A lone tryptophan sits among the leucines of a helix in this binding site, which also takes in the N-terminal tail and a short strand. The target is a metal-dependent hydrolase from Acetobacteraceae, possibly just one domain of it.

Target sequence: MFVQERSTLRIQKLLELWYFARAQDVFRHRLSALLPTTLWVRRSPALKLQVMQTQWGNCSPGGTITLNPHLVKAPRDCIDYVILHELCHLKEHNHGPAFWLLLERVMPDWERHKARLDDMAELILQK

The binder is a nanobody, and its starting sequence is: QVQLQESGGGLVQAGGSLRLSCAASGTTFSIDTMGWYRQAPGKERELVAGILSSGDTLYADSVKSRFTISRDNAKNTVYLQMNSLKPEDTAVYYCAAIIYRGGGALYWGQGTQVTVSS

In silico complex, binder last:
Amino acid sequence: MFVQERSTLRIQKLLELWYFARAQDVFRHRLSALLPTTLWVRRSPALKLQVMQTQWGNCSPGGTITLNPHLVKAPRDCIDYVILHELCHLKEHNHGPAFWLLLERVMPDWERHKARLDDMAELILQK
Amino acid sequence: QVQLQESGGGLVQAGGSLRLSCAASGTTFSIDTMGWYRQAPGKERELVAGILSSGDTLYADSVKSRFTISRDNAKNTVYLQMNSLKPEDTAVYYCAAIIYRGGGALYWGQGTQVTVSS
Repeated sequence: MFVQERSTLRIQKLLELWYFARAQDVFRHRLSALLPTTLWVRRSPALKLQVMQTQWGNCSPGGTITLNPHLVKAPRDCIDYVILHELCHLKEHNHGPAFWLLLERVMPDWERHKARLDDMAELILQK
Repeated sequence: QVQLQESGGGLVQAGGSLRLSCAASGTTFSIDTMGWYRQAPGKERELVAGILSSGDTLYADSVKSRFTISRDNAKNTVYLQMNSLKPEDTAVYYCAAIIYRGGGALYWGQGTQVTVSS
């Protein structure tokens, strides 16, 4: 654990370096582990890390998955939920019934993990 | 596109010193948050030290007191002075910068090898 002697704001900015390094390793490993469960994904998508104020992740029209590095603070199952959510967008571009059926197929308990993330959002996504 | 170029790596005996440099190019704006990471074979990439444009720093416990991070804000260049090197410090060292313009992203250099022999 890195303990900073500076002001709280400065410590928080420097801790983003730690979160990015940790996040890069974690997200790459989880994406690789989850890809085989997603039969519609034919090629590993590009993965980008980007700090976002209100989102854990998104999927571009071109199929690039972007994840918020602060997601690394969450439990593994919550990280997996976000990754699978975005992988589903490679097949279903909106949140219609087909999207949720696809997500439920690869993660039947996804609602529990979303609820945990929502509860943690204020602390983890805090400015 | 922002590009980071490391230099200063090499082979050194245990107890020796090296100084790494990383220059940022491809931007006209000052980069506030920069740092050094390292990755040893078979291990995760880890944060070694970070620095803000204000001069505030953070170090991994394993390198505190032995390594010093510094920067030249006018050149968007960050340095890592590594003293009292140990074989455990052997790794590829990566420069990193966080760019918040355009939604905030981490940029990496290509890395420079540091090898500390016993």

All structures and binding effects here come from computer predictions, with nothing measured. Numbering runs sequentially along each chain rather than following an antibody scheme, and every substitution is in the binder.

## Step 1: position 105

Changing alanine 105 to threonine in CDR3 leaves the predicted interaction essentially unaffected. Neither the starting design nor this variant settles into a reliable pose, so the added hydroxyl and methyl groups have no identifiable partners. The starting design stays.

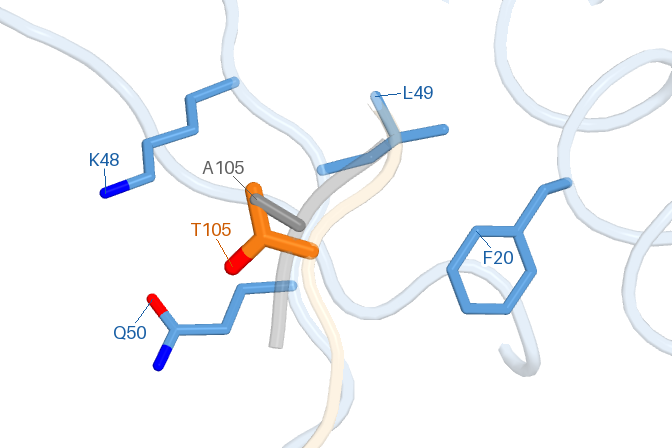
Alanine 105 to threonine near target Phe20, Lys48, Leu49 and Gln50, with the old side chain gray, the new one orange and target residues blue. Each close-up shows one of several predicted models, with close polar atoms joined by dashes; the discussion ignores those that don't recur across predictions.

## Step 2: positions 103 and 106

With glycine 103 to leucine and leucine 106 to glutamate, modelled binding underperforms the starting design. CDR3 loses a flexible glycine and trades a hydrophobic side chain for a charge. Either could matter, but the placement is too uncertain to say, and both are dropped.

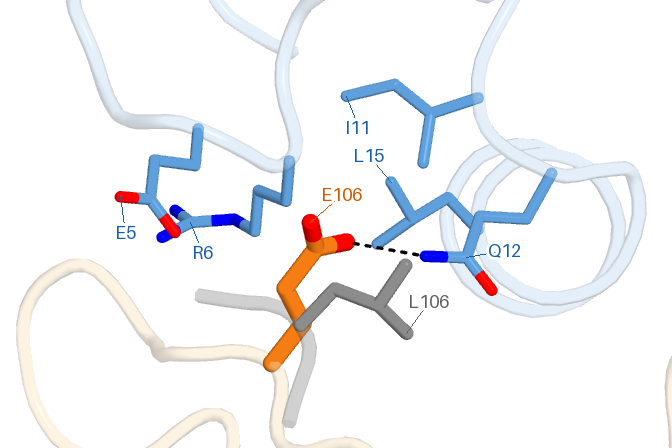
Leucine 106 to glutamate, with the old binder overlaid on the new pose, near target Glu5, Arg6, Ile11, Gln12 and Leu15.

## Step 3: positions 32 and 104

Aspartate 32 to tyrosine in CDR1, with glycine 104 to glutamate in CDR3, brings a loss in predicted affinity. One loop sheds a negative charge and the other acquires one. No trustworthy contacts explain the result, and neither substitution is kept.

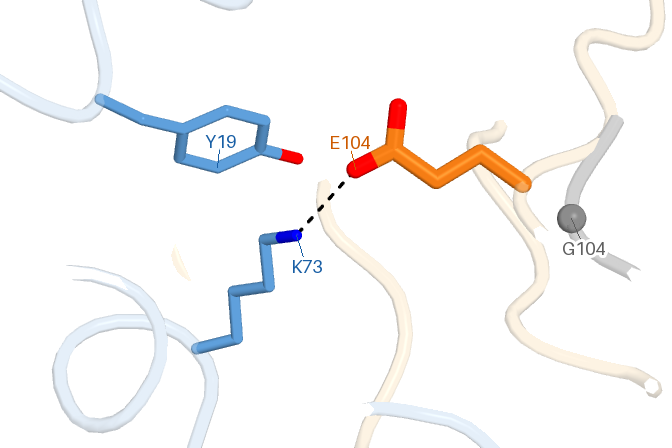
Glycine 104 to glutamate, with the old binder overlaid on the new pose, near target Tyr19 and Lys73.

## Step 4: position 98

On changing isoleucine 98 to phenylalanine, the computed interaction suffers. An aromatic ring may suit this CDR3 position less than a branched aliphatic chain, although the pose remains unresolved. Isoleucine stays.

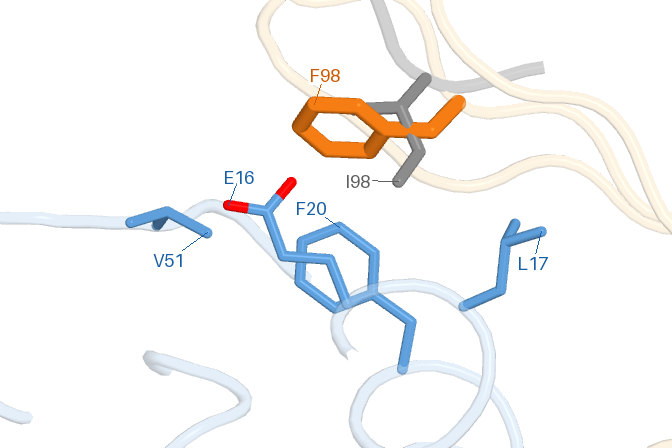
Isoleucine 98 to phenylalanine beside target Glu16, Leu17, Phe20 and Val51.

## Step 5: position 57

The threonine 57 to aspartate variant is predicted to bind about as well as the starting design. The new CDR2 carboxylate only grazes target Leu14, a nonpolar side chain with little to offer a charge. It is not carried forward.

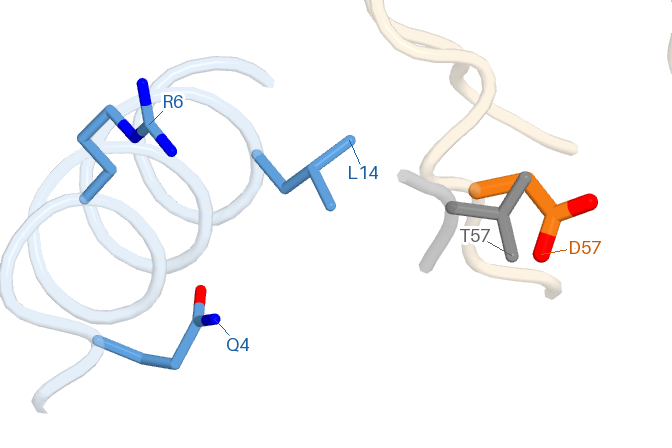
Threonine 57 to aspartate near target Gln4, Arg6 and Leu14.

## Step 6: positions 56 and 57

Aspartate 56 to phenylalanine, together with threonine 57 to tryptophan, gives a gain in predicted affinity. CDR2 now has a defined place on the target. Binder Phe56 rests against target Gln4, Glu5, Arg10, Ile11 and Leu14, where the tail meets the helix. Binder Trp57 lies along target Phe2, Val3 and Gln4 and hydrogen bonds to Gln4, including backbone to backbone.

The rings plausibly bury enough surface to hold the loop against the tail, though their separate contributions are unknown. Both enter the best design so far.

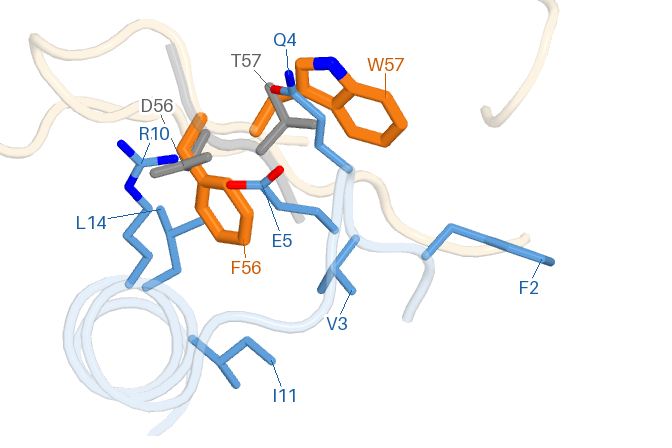
Aspartate 56 to phenylalanine and threonine 57 to tryptophan, with target Phe2 through Glu5, Arg10, Ile11 and Leu14.

## Step 7: positions 102 and 105

With glycine 102 to valine and alanine 105 to arginine, the modelled interaction suffers badly. Beforehand, binder Gly102 makes a backbone hydrogen bond to target Gln50, and binder Ala105 sits against the same residue. Afterwards, the binder cannot be placed reliably. Larger side chains may disturb CDR3's close approach to the strand, and both are discarded.

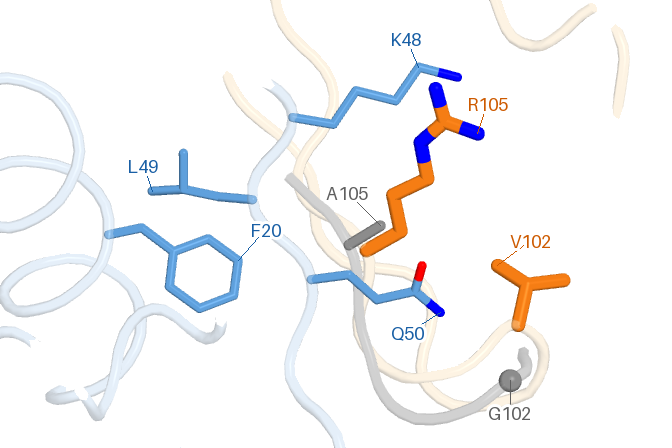
Glycine 102 to valine and alanine 105 to arginine, overlaid on the earlier design's pose, near target Phe20, Lys48, Leu49 and Gln50.

## Step 8: position 101

The arginine 101 to aspartate variant outperforms the best design so far in predicted binding. The CDR3 arginine has no consistent partner, and the aspartate merely brushes target Gln50, so direct contact explains little.

Elsewhere, binder Gly103 gains a backbone hydrogen bond to target Gln50, and binder Thr33 meets target Leu14. Binder Glu44 no longer sits near the like charge of target Asp25, while binder Tyr100 leaves target Lys13. The charge reversal may help the loop settle beside a strand that carries target Lys48. Asp101 is kept.

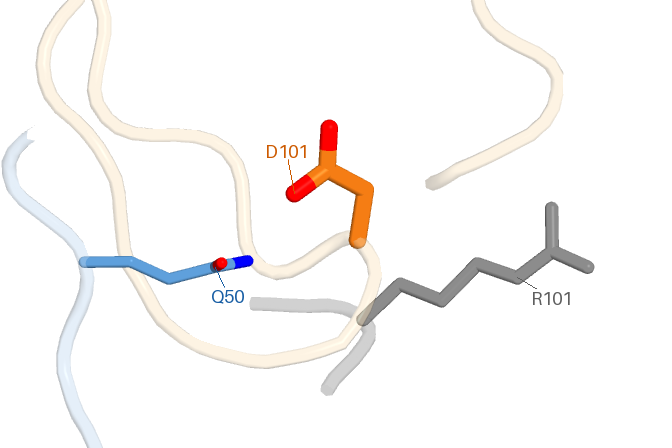
Arginine 101 to aspartate beside target Gln50.

## Step 9: position 59

Tyrosine 59 to isoleucine in CDR2 leaves predicted affinity about level. The position loses its backbone hydrogen bond with target Phe2. Binder Trp57 also parts from target Val3, and binder Leu58 and Asp61 from target Met1. That these losses cost so little suggests the tip of the tail is a minor contributor. Tyrosine stays.

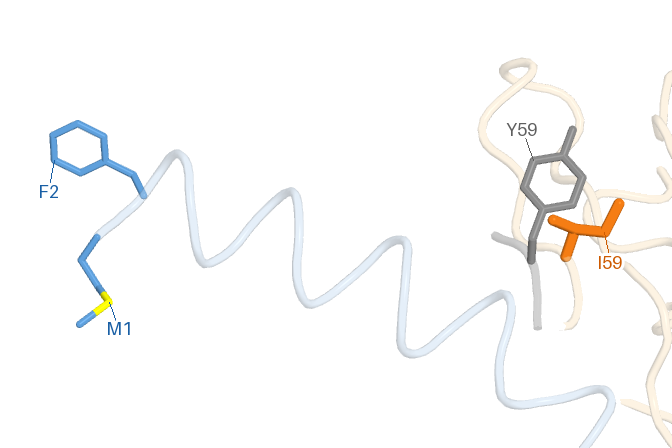
Tyrosine 59 to isoleucine near target Met1 and Phe2.

## Step 10: position 52

Changing leucine 52 to tyrosine has little effect on the computed interaction. The CDR2 leucine contacts target Arg10, Lys13 and Leu14, whereas tyrosine retains only Lys13, and binder Phe56 loses touch with target Ser7. The ring seems tolerated without adding anything, so leucine remains.

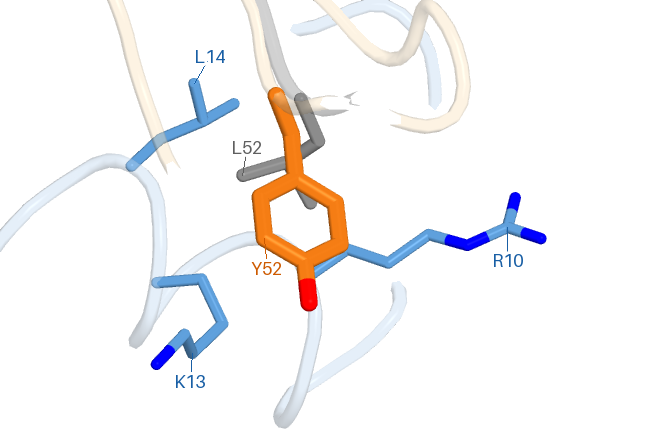
Leucine 52 to tyrosine beside target Arg10, Lys13 and Leu14.

## Step 11: position 106

The leucine 106 to arginine variant falls far below the best design so far in modelled binding. The CDR3 leucine nestles against target Phe20 and Ala21, and with arginine no dependable pose remains. The likely problem is the cost of burying a charge on this nonpolar patch. Leucine is retained.

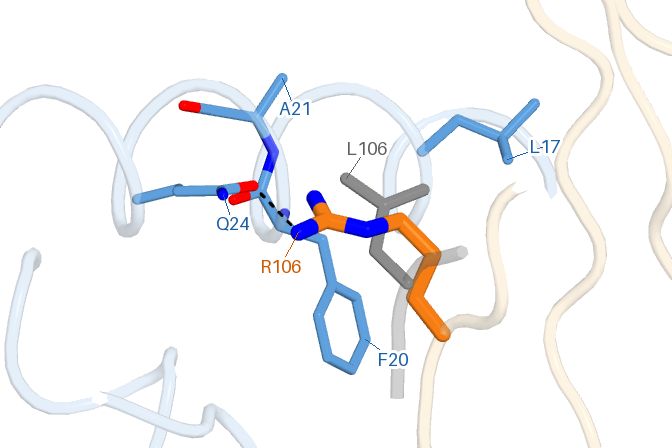
Leucine 106 to arginine near target Leu17, Phe20, Ala21 and Gln24.

## Step 12: positions 59 and 98

Tyrosine 59 to arginine plus isoleucine 98 to leucine produces a large loss in predicted affinity. Binder Arg59 lacks the backbone bond to target Phe2, while binder Leu98 touches target Glu16, Leu17 and Phe20 just as isoleucine does. Binder Thr33 separates from target Leu14, and framework Leu47 from target Met1 and Leu17.

Step 9 loses the same backbone bond harmlessly, so the new charge or the altered branching is a likelier cause. The two cannot be separated here, and neither is kept.

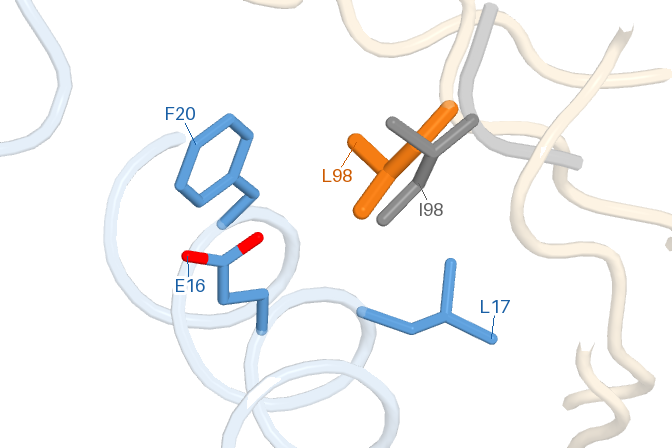
Isoleucine 98 to leucine beside target Glu16, Leu17 and Phe20.

## Step 13: positions 56 and 104

With phenylalanine 56 to serine and glycine 104 to arginine, the predicted interaction benefits. Binder Ser56 replaces the ring's broad packing with a hydrogen bond to target Glu5. Binder Arg104 preserves glycine's backbone pairing with target Val51, lies against Val51 and Glu16, and forms a salt bridge with that glutamate.

Binder Asp101 now forms a salt bridge with target Lys48, and binder Leu47 and Ala96 reach target Trp18 and Leu17, respectively. Binder Thr33 loses its helix packing, and binder Tyr37 its bond to the target Trp18 backbone. The charge pairs may outweigh the lost packing, but neither substitution is tested alone. Both are carried forward.

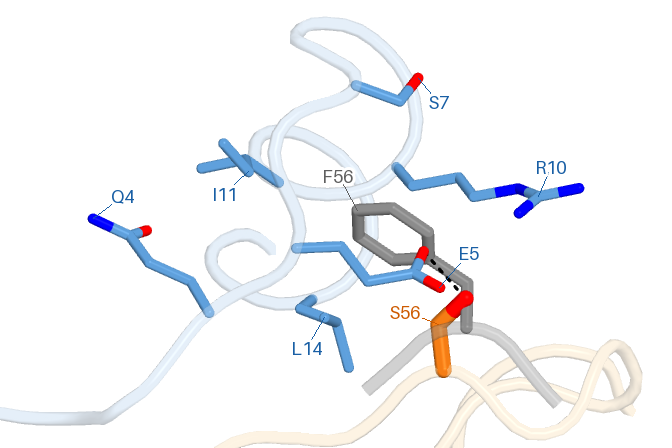
Phenylalanine 56 to serine among target Gln4, Glu5, Ser7, Arg10, Ile11 and Leu14.

## Step 14: positions 56 and 106

With serine 56 to phenylalanine and leucine 106 to phenylalanine, computed binding greatly underperforms the best design so far. The binder shifts, and its Phe56 finds no lasting partner to replace serine's bond to target Glu5. Binder Phe106 only skims target Leu17, losing leucine's packing with target Phe20 and backbone pairing with target Leu49. Binder Tyr37, Leu52 and Ala96 lose helix contacts too.

Since Phe56 is accommodated in earlier designs, the trouble may lie in the combination. Both are rejected.

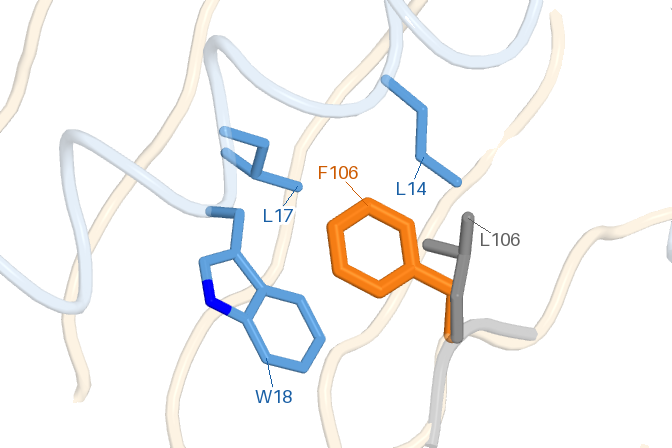
Leucine 106 to phenylalanine, with the old binder overlaid on the new pose, near target Leu14, Leu17 and Trp18.

## Step 15: positions 102 and 106

Glycine 102 to lysine with leucine 106 to phenylalanine lowers predicted affinity. Binder Lys102, like the glycine, makes only glancing contact with the target around Gln50. Binder Phe106 keeps the backbone pairing with target Leu49 and covers target Phe20, Ala21 and Leu49.

Binder Thr33, Leu47 and Trp108 gain packing, but binder Ala96 leaves target Leu17, and the salt bridge from binder Asp101 to target Lys48 disappears. The neighbouring lysine might disrupt that pair, though either substitution could be responsible. Neither is kept.

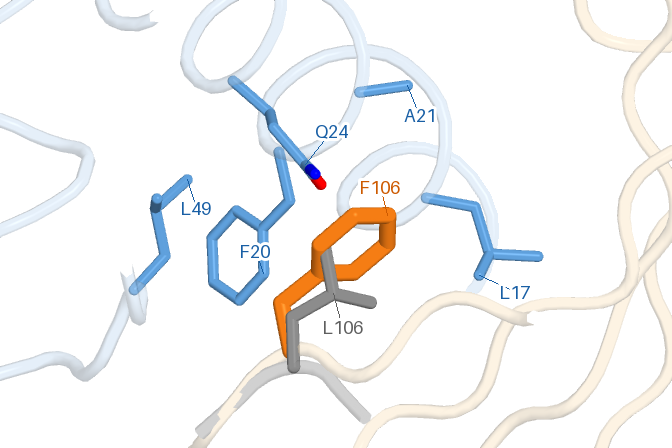
Leucine 106 to phenylalanine among target Leu17, Phe20, Ala21, Gln24 and Leu49.

## What the predictions favor

The best design overall comes from step 13 and is predicted to bind far better than the start. It carries Ser56, Trp57, Asp101 and Arg104: QVQLQESGGGLVQAGGSLRLSCAASGTTFSIDTMGWYRQAPGKERELVAGILSSGSWLYADSVKSRFTISRDNAKNTVYLQMNSLKPEDTAVYYCAAIIYDGGRALYWGQGTQVTVSS

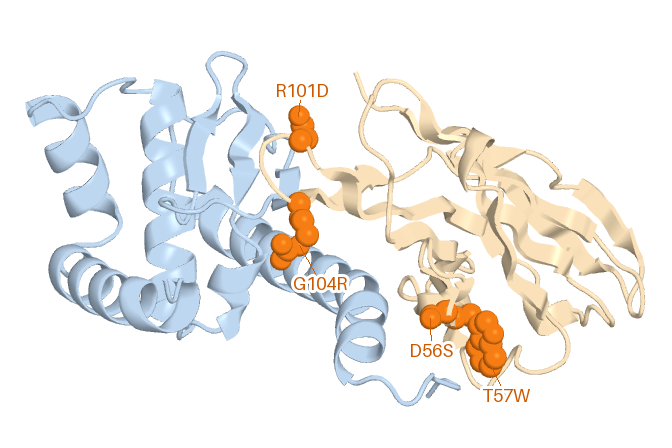
The whole final complex, with the target pale blue, the binder pale orange and side chains that differ from the start as orange spheres.

The predictions favor a nonpolar center over the target helix. Binder Ala96, Ile98 and Leu106 cover target Leu17 and Phe20, helped by framework Tyr37 and Trp108 around target Ala21 and framework Leu47 on target Trp18. In CDR2, they favor tryptophan at 57 along the tail, while 56 can be small and polar.

Around that center, they favor complementary charges: binder Asp32 with target Lys13, binder Asp101 with target Lys48, and binder Arg104 with target Glu16. The backbone at binder positions 104 and 106 pairs with target Val51 and Leu49.

They disfavor a charge at binder position 106 and phenylalanine at 98. Variants with phenylalanine at 106 or a larger residue at 102 also fare worse, although those substitutions appear only in pairs. The safer predicted choices are isoleucine at 98, glycine at 102 and leucine at 106.